# Interface replacements in a nanobody against Saprospira dTTP/UTP pyrophosphatase

Target, dTTP/UTP pyrophosphatase from Saprospira: MSASIPLFFPEIEILLASKSPRRQQLLRDMGLRFQQIAQNVEEDYPPTLPLADIALFLAQKKARSVLHLLKKPEQLLLCSDTTVIDAKNSYEKPQSAEEAKAFLRALSGKTHEVRTAVCLWGQEKRYDIVGSSKVEFAELTDQQIEYYVSHFQPFDKAGGYAIQEWIGLIGIKGIQGSYFNIVGLPSQQLFAALCDYQTILDQKK

Starting nanobody, numbered sequentially along the chain: QVQLQESGGGLVQAGGSLRLSCAASGSTFGFYFMGWYRQAPGKQREFVAISFIEHDASAGSVKGRFTISRDNAKNTVYLQMNSLEPEDTAVYYCNVYLARQRYWGQGTQVTVSA

Predicted complex (target, then binder):
Amino acid sequence: MSASIPLFFPEIEILLASKSPRRQQLLRDMGLRFQQIAQNVEEDYPPTLPLADIALFLAQKKARSVLHLLKKPEQLLLCSDTTVIDAKNSYEKPQSAEEAKAFLRALSGKTHEVRTAVCLWGQEKRYDIVGSSKVEFAELTDQQIEYYVSHFQPFDKAGGYAIQEWIGLIGIKGIQGSYFNIVGLPSQQLFAALCDYQTILDQKK
Amino acid sequence: QVQLQESGGGLVQAGGSLRLSCAASGSTFGFYFMGWYRQAPGKQREFVAISFIEHDASAGSVKGRFTISRDNAKNTVYLQMNSLEPEDTAVYYCNVYLARQRYWGQGTQVTVSA
Repeated sequence: MSASIPLFFPEIEILLASKSPRRQQLLRDMGLRFQQIAQNVEEDYPPTLPLADIALFLAQKKARSVLHLLKKPEQLLLCSDTTVIDAKNSYEKPQSAEEAKAFLRALSGKTHEVRTAVCLWGQEKRYDIVGSSKVEFAELTDQQIEYYVSHFQPFDKAGGYAIQEWIGLIGIKGIQGSYFNIVGLPSQQLFAALCDYQTILDQKK
Repeated sequence: QVQLQESGGGLVQAGGSLRLSCAASGSTFGFYFMGWYRQAPGKQREFVAISFIEHDASAGSVKGRFTISRDNAKNTVYLQMNSLEPEDTAVYYCNVYLARQRYWGQGTQVTVSA
């Protein structure tokens, strides 16, 4: 037996500047239609930027680079960035198994923060959304870290892990905040912003 | 802009020791990784060792023989190489990862003679 998820906001055209399969799937699961657009901005940031500000800075940088693609009031750019941070560090995408293992050792037995920023920018209004979730790891053994990295190859994921994979099942004691923010979108805040934008469009008719 | 200055390479007989240094300069905060890779003639660049926060790791082929360390006050990473073997002959590259950018040194030649 199957059920379809209704199409929400059929008038709104979301221009998604993200190649992330997780974000695309989350938007589909929310009942939203989108068109993927290209964006190739360098993801560097000032090293002095406060850690809590990285995700929003990069989401805004991406949004500015494609702002010229907004042609109609019903179009919304969606640009996003996710960071995994603690008090001292940002845990970016590891570029090797050794880096992934180093990240997981540093996060083991501690609570860290996942911040996902979304710039939802239209001609009528711009929304800068930051979702913040806390994630508490149990103490992870070297064997568990080695197993996860070798079998799941988490090199496209900030922090070197994905909560929905095996490591979340055995290694995460709890979270505070939205699960979907950890996966890749502050989905409830995004949907609320879409409701607000639709109201604006309706008022202009 | 980060700049890397490597030193300490050279020619050494098998069984000998060398200490490589890499000083990072530029306006930097929050170095995530400082580490070493190497590339022998005709081979791909391979991992040697990294230092991240208080966690150090080395490739299995050099474990017990090579020790990585860092001096955060000087933004400098060191590779102490002991019990060198001819197969350790390579160009050794310093690597720093900062603010989603990876920086590489120019490399320093290490040659281990039989």

All structures and binding effects are computed rather than measured, and may be mistaken.

## 1. F52H and H55V

For the F52H/H55V mutant, binding probably deteriorates, so the starting design remains the parent. In CDR2, F52 lies against target Y91, A102, F103 and A106, whereas H52 keeps only Y91. V55 preserves the contacts of H55 with target R105 and A106. The likelier cost is the smaller, more polar ring at 52, facing a hydrophobic patch.

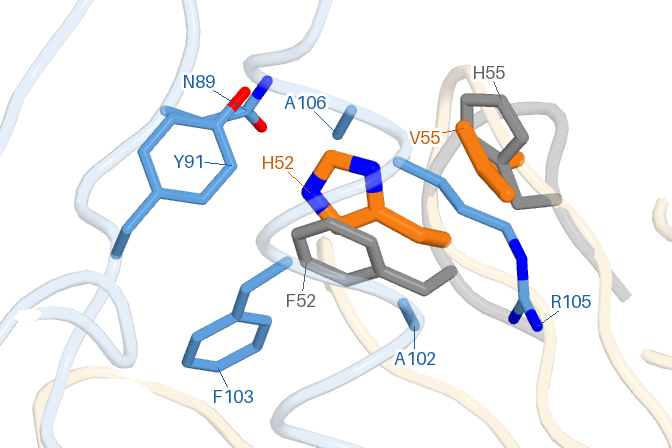
F52H and H55V near target Y91, F103 and R105, with old side chains gray, new ones orange and target residues blue. These views use one predicted model apiece and draw its polar contacts as dashes; the text goes by what most predictions agree on, which may be fewer bonds.

## 2. F33I and I53A

Tighter binding is computed for F33I/I53A, which becomes the parent. In CDR1, I33 retains target E99 and F103 but gives up A102. A53 loses target Y91 and only grazes N89 and A106, while binder F52 gains N89. Smaller neighbours may let F52 settle better, though neither replacement is isolated.

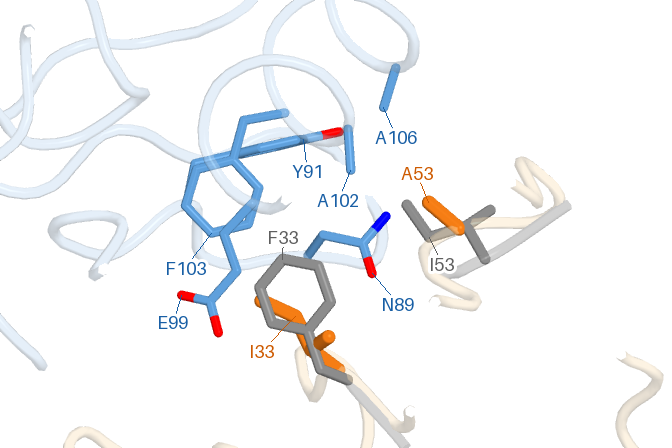
F33I and I53A with target N89, Y91, E99 and F103.

## 3. F52M and A99I

We would expect F52M/A99I to bind far more weakly than the parent. M52 keeps target A102 and F103 but loses N89, Y91 and A106. In CDR3, I99 adds target D44, yet its neighbours L98 and R100 lose target P47 and Y45, respectively. Both the missing ring and crowding in CDR3 could contribute.

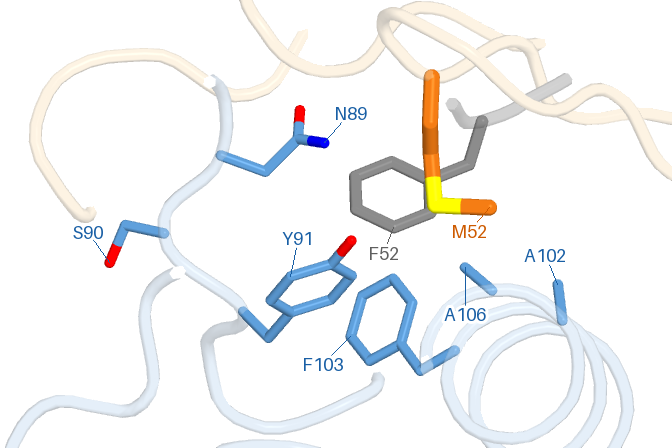
F52M with target N89, Y91, A102 and F103.

## 4. G30P and R102Y

With G30P/R102Y, binding probably deteriorates sharply. Binder R102 hydrogen-bonds to target Q95 and forms a salt bridge with E99. Tyrosine still touches Q95 and hydrogen-bonds to E99, but cannot pair with its charge. Position 30 makes no persistent contact in either form, although proline might strain CDR1.

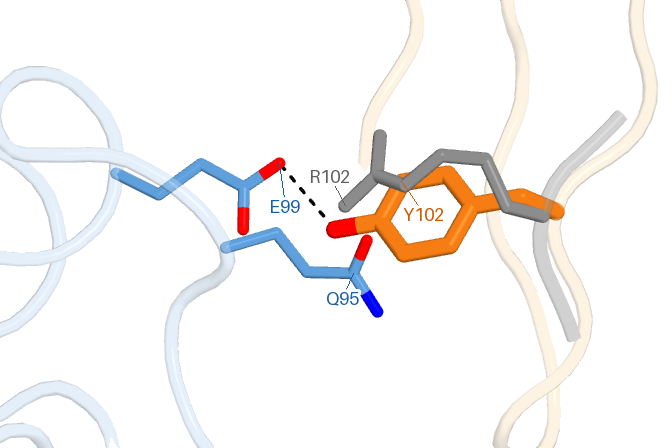
R102Y with target Q95 and E99.

## 5. S27N and F29M

Essentially unaltered binding is computed for S27N/F29M, and the parent is kept. Both original CDR1 residues only brush target P47, and neither replacement holds a lasting contact. These peripheral side chains appear to contribute little.

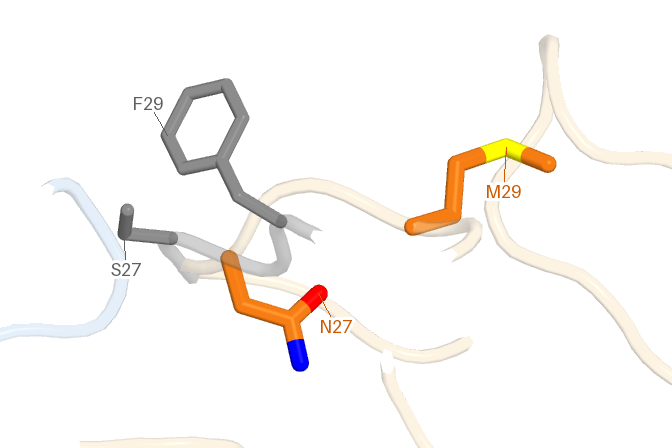
S27N and F29M, with the parent overlaid on the mutant's pose and no target residue close enough to draw.

## 6. I50P and F52Y

For I50P/F52Y, we would expect much weaker binding than the parent's. Binder I50 normally rests against target E99, near the patch covered by F52. The mutant cannot be placed reliably, so its contacts offer no explanation. Proline might distort the strand leading into CDR2.

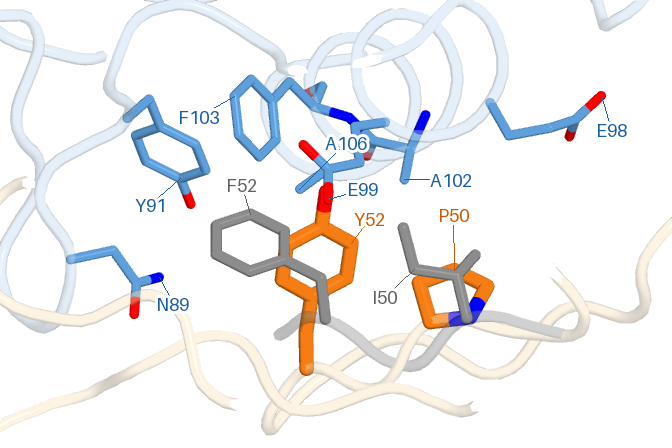
I50P and F52Y with target Y91, E98, E99 and F103.

## 7. G30D, F52W and R102V

For G30D/F52W/R102V, binding probably deteriorates greatly, and the binding geometry is uncertain. Valine cannot reproduce the salt bridge from binder R102 to target E99, and tryptophan may be too large for the F52 site. G30 has no stable contact to lose, and the effect of a charge there is unresolved.

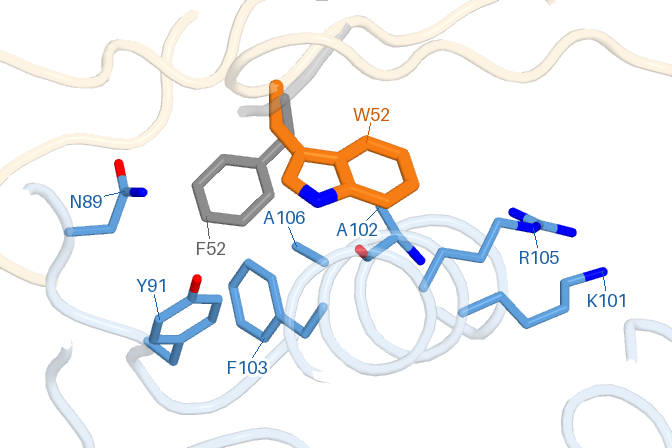
F52W overlaid on the parent's pose, with target Y91, A102, F103 and A106.

## 8. F52H and A57V

Weaker binding is computed for F52H/A57V. H52 retains target Y91 and F103 but loses N89, A102 and A106. Binder A57 only skims target R105, whereas V57 meets E98 and A102. CDR1 also gains contacts, including a hydrogen bond from Y32 to target Y45. These gains apparently fail to offset histidine at 52.

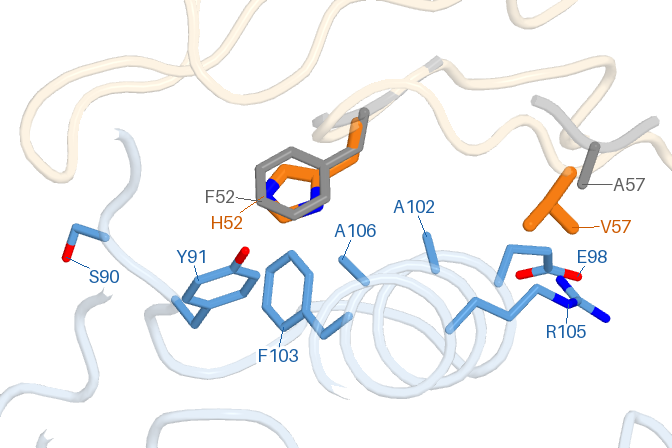
F52H and A57V with target Y91, E98, A102 and F103.

## 9. F31N and F52Y

We would expect F31N/F52Y to bind more weakly than the parent. Binder F31 has only glancing contact with target K88 and N89, while N31 hydrogen-bonds to the K88 backbone and lies against N89. Y52 hydrogen-bonds to the target S90 backbone and keeps Y91 and F103, but loses N89, A102 and A106. Accommodating the hydroxyl may shift the ring unfavourably.

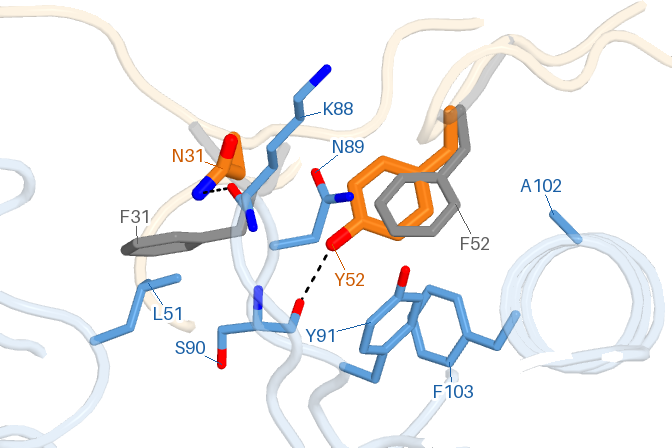
F31N and F52Y with target K88, N89, S90 and Y91.

## 10. F52E and R100K

With F52E/R100K, binding probably falls steeply, and no dependable pose emerges. In the parent, R100 lies along target Y45 and L58 and forms salt bridges with E43, D81 and E92. Lysine keeps the charge but may span this acidic cluster less well. Glutamate at 52 would also bring a charge to a hydrophobic patch.

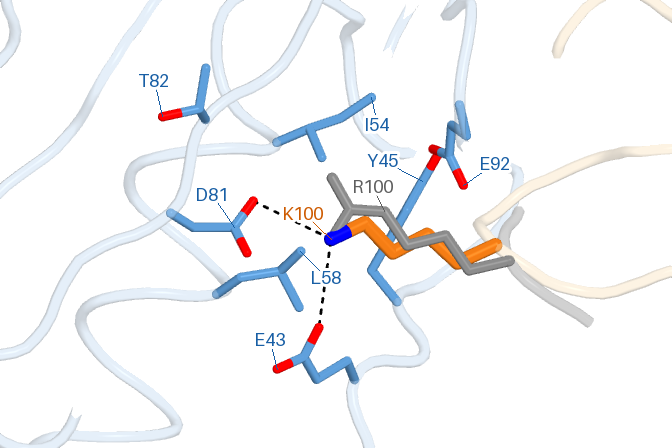
R100K with target E43, Y45, D81 and E92.

## 11. A99S and R100Y

Far weaker binding is computed for A99S/R100Y. S99 gains a hydrogen bond to the target Y45 backbone but loses P47. Y100 still touches target E43, L58 and E92, and its backbone hydrogen-bonds to E92, but the salt bridges disappear. Leaving the acidic cluster without a positive partner is a plausible main cost.

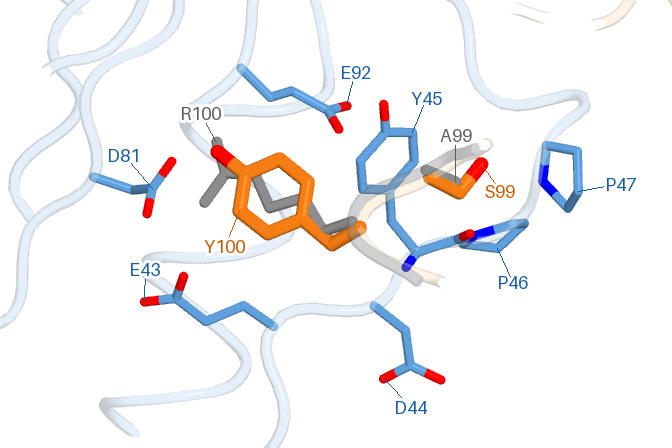
A99S and R100Y with target E43, Y45, P47, D81 and E92.

## 12. F31W and Y97N

For F31W/Y97N, we would expect binding on par with the parent, which is retained. W31 sits against target N89 and S90, a fuller contact than F31 makes. Binder Y97 rests on target E92 and Q95, whereas N97 scarcely reaches Q95 and E99. A gain and a loss may cancel, or both may be minor.

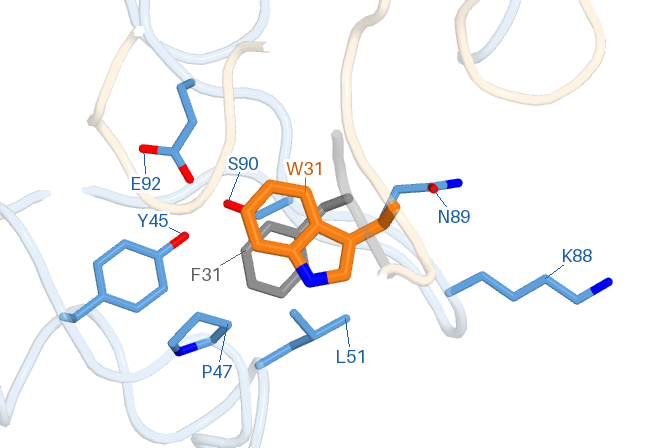
F31W with target K88, N89 and S90.

## 13. F31N and A57V

For F31N/A57V, binding probably improves, and this mutant becomes the parent. N31 turns a marginal contact with target N89 into a hydrogen bond, and the larger V57 reaches E98 and A102 on the target helix. Binder I50 gains target E98, and the binder D56 backbone hydrogen-bonds to target R105. Both replacements appeared separately in mutants 8 and 9, suggesting that those losses arose at position 52.

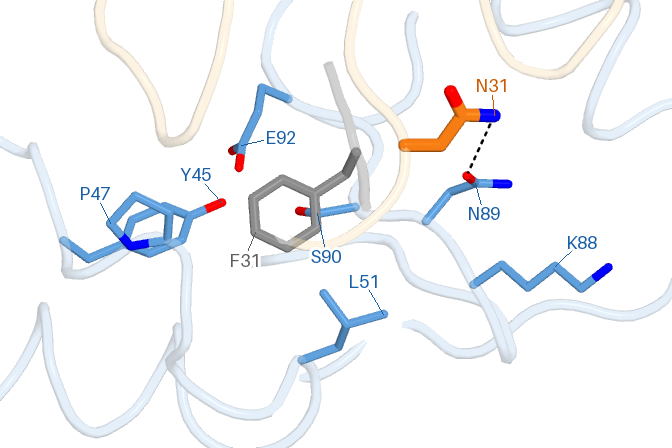
F31N with target K88, N89 and S90.

## 14. F52G and R102K

Much weaker binding is computed for F52G/R102K. Glycine gives up all the packing of F52, and binder I33, I50 and D56 also lose contacts with the target helix. K102 keeps the salt bridge to target E99, though not the hydrogen bond to Q95. Removal of the ring seems the larger cost.

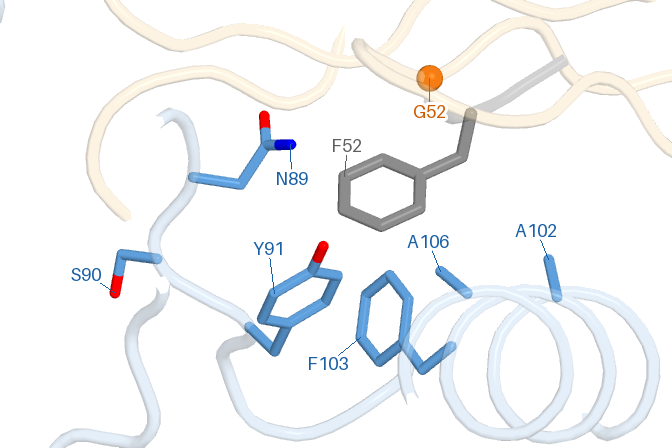
F52G with target Y91, A102, F103 and A106.

## 15. F52L and H55E

We would expect F52L/H55E to bind far less tightly than the parent. L52 holds only target A102 and F103, as methionine did, suggesting that hydrophobicity alone is insufficient. E55 loses target R105 despite their opposite charges. Elsewhere, binder N31 loses its hydrogen bond to target N89, and binder R100 approaches the like charge of target K62.

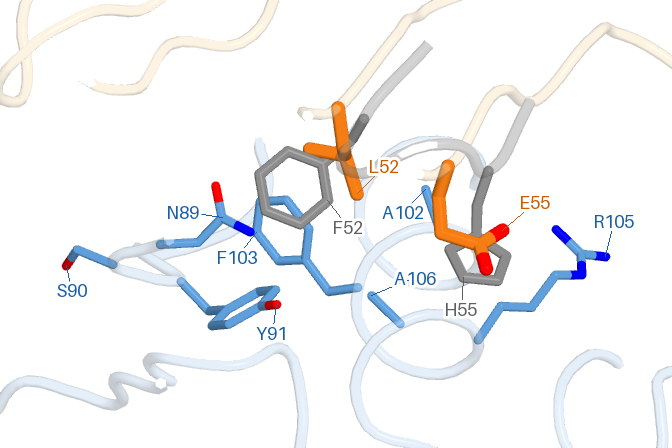
F52L and H55E with target Y91, F103, R105 and A106.

## 16. Y32A, H55V and Y97R

For Y32A/H55V/Y97R, binding probably improves, and all three replacements are kept. Where Y97 lay against target E92 and Q95, R97 retains Q95, hydrogen-bonds to the K93 backbone and forms a salt bridge with E99. V55 adds target A102 to R105 and A106, while position 32 has no lasting contact before or after. Better charge pairing and helix coverage may outweigh the loss of the N31 hydrogen bond and of F52 contacts with target A102 and A106. The individual contributions are not separated.

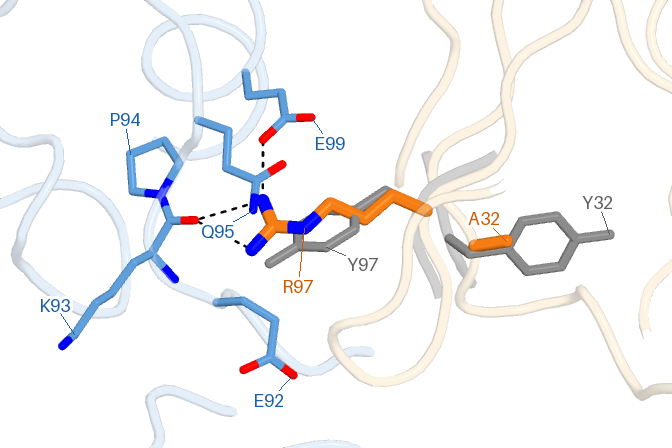
Y97R and Y32A with target E92, K93, Q95 and E99.

## Final design and target preferences

Mutant 16 is the best design overall, carrying F31N, Y32A, F33I, I53A, H55V, A57V and Y97R. It is predicted to bind far better than the starting nanobody, with a confidently modelled interface.

Final sequence: QVQLQESGGGLVQAGGSLRLSCAASGSTFGNAIMGWYRQAPGKQREFVAISFAEVDVSAGSVKGRFTISRDNAKNTVYLQMNSLEPEDTAVYYCNVRLARQRYWGQGTQVTVSA

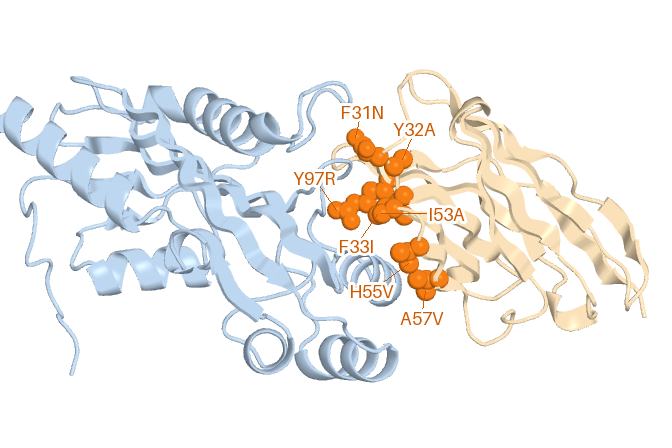
The final complex, with the target pale blue, the binder pale orange and side chains that differ from the start as orange spheres.

The predictions favour a binder that combines hydrophobic packing with positive charge. Phenylalanine at 52 covers target Y91 and F103, while aliphatic side chains at 33, 50, 55 and 57 line the target helix from E98 to A106. In CDR3, arginine at 100 engages target E43, D81 and E92, arginines at 97 and 102 pair with target E99, and the small A99 fits against target Y45 and P47. Binder positions 27, 29 and 31 appear more tolerant.

The predictions disfavour replacing F52, even with another aromatic residue, as well as replacing R100 or R102 and introducing proline at 30 or 50. Each of these changes was made alongside others, so the preferences are inferences, best supported at position 52.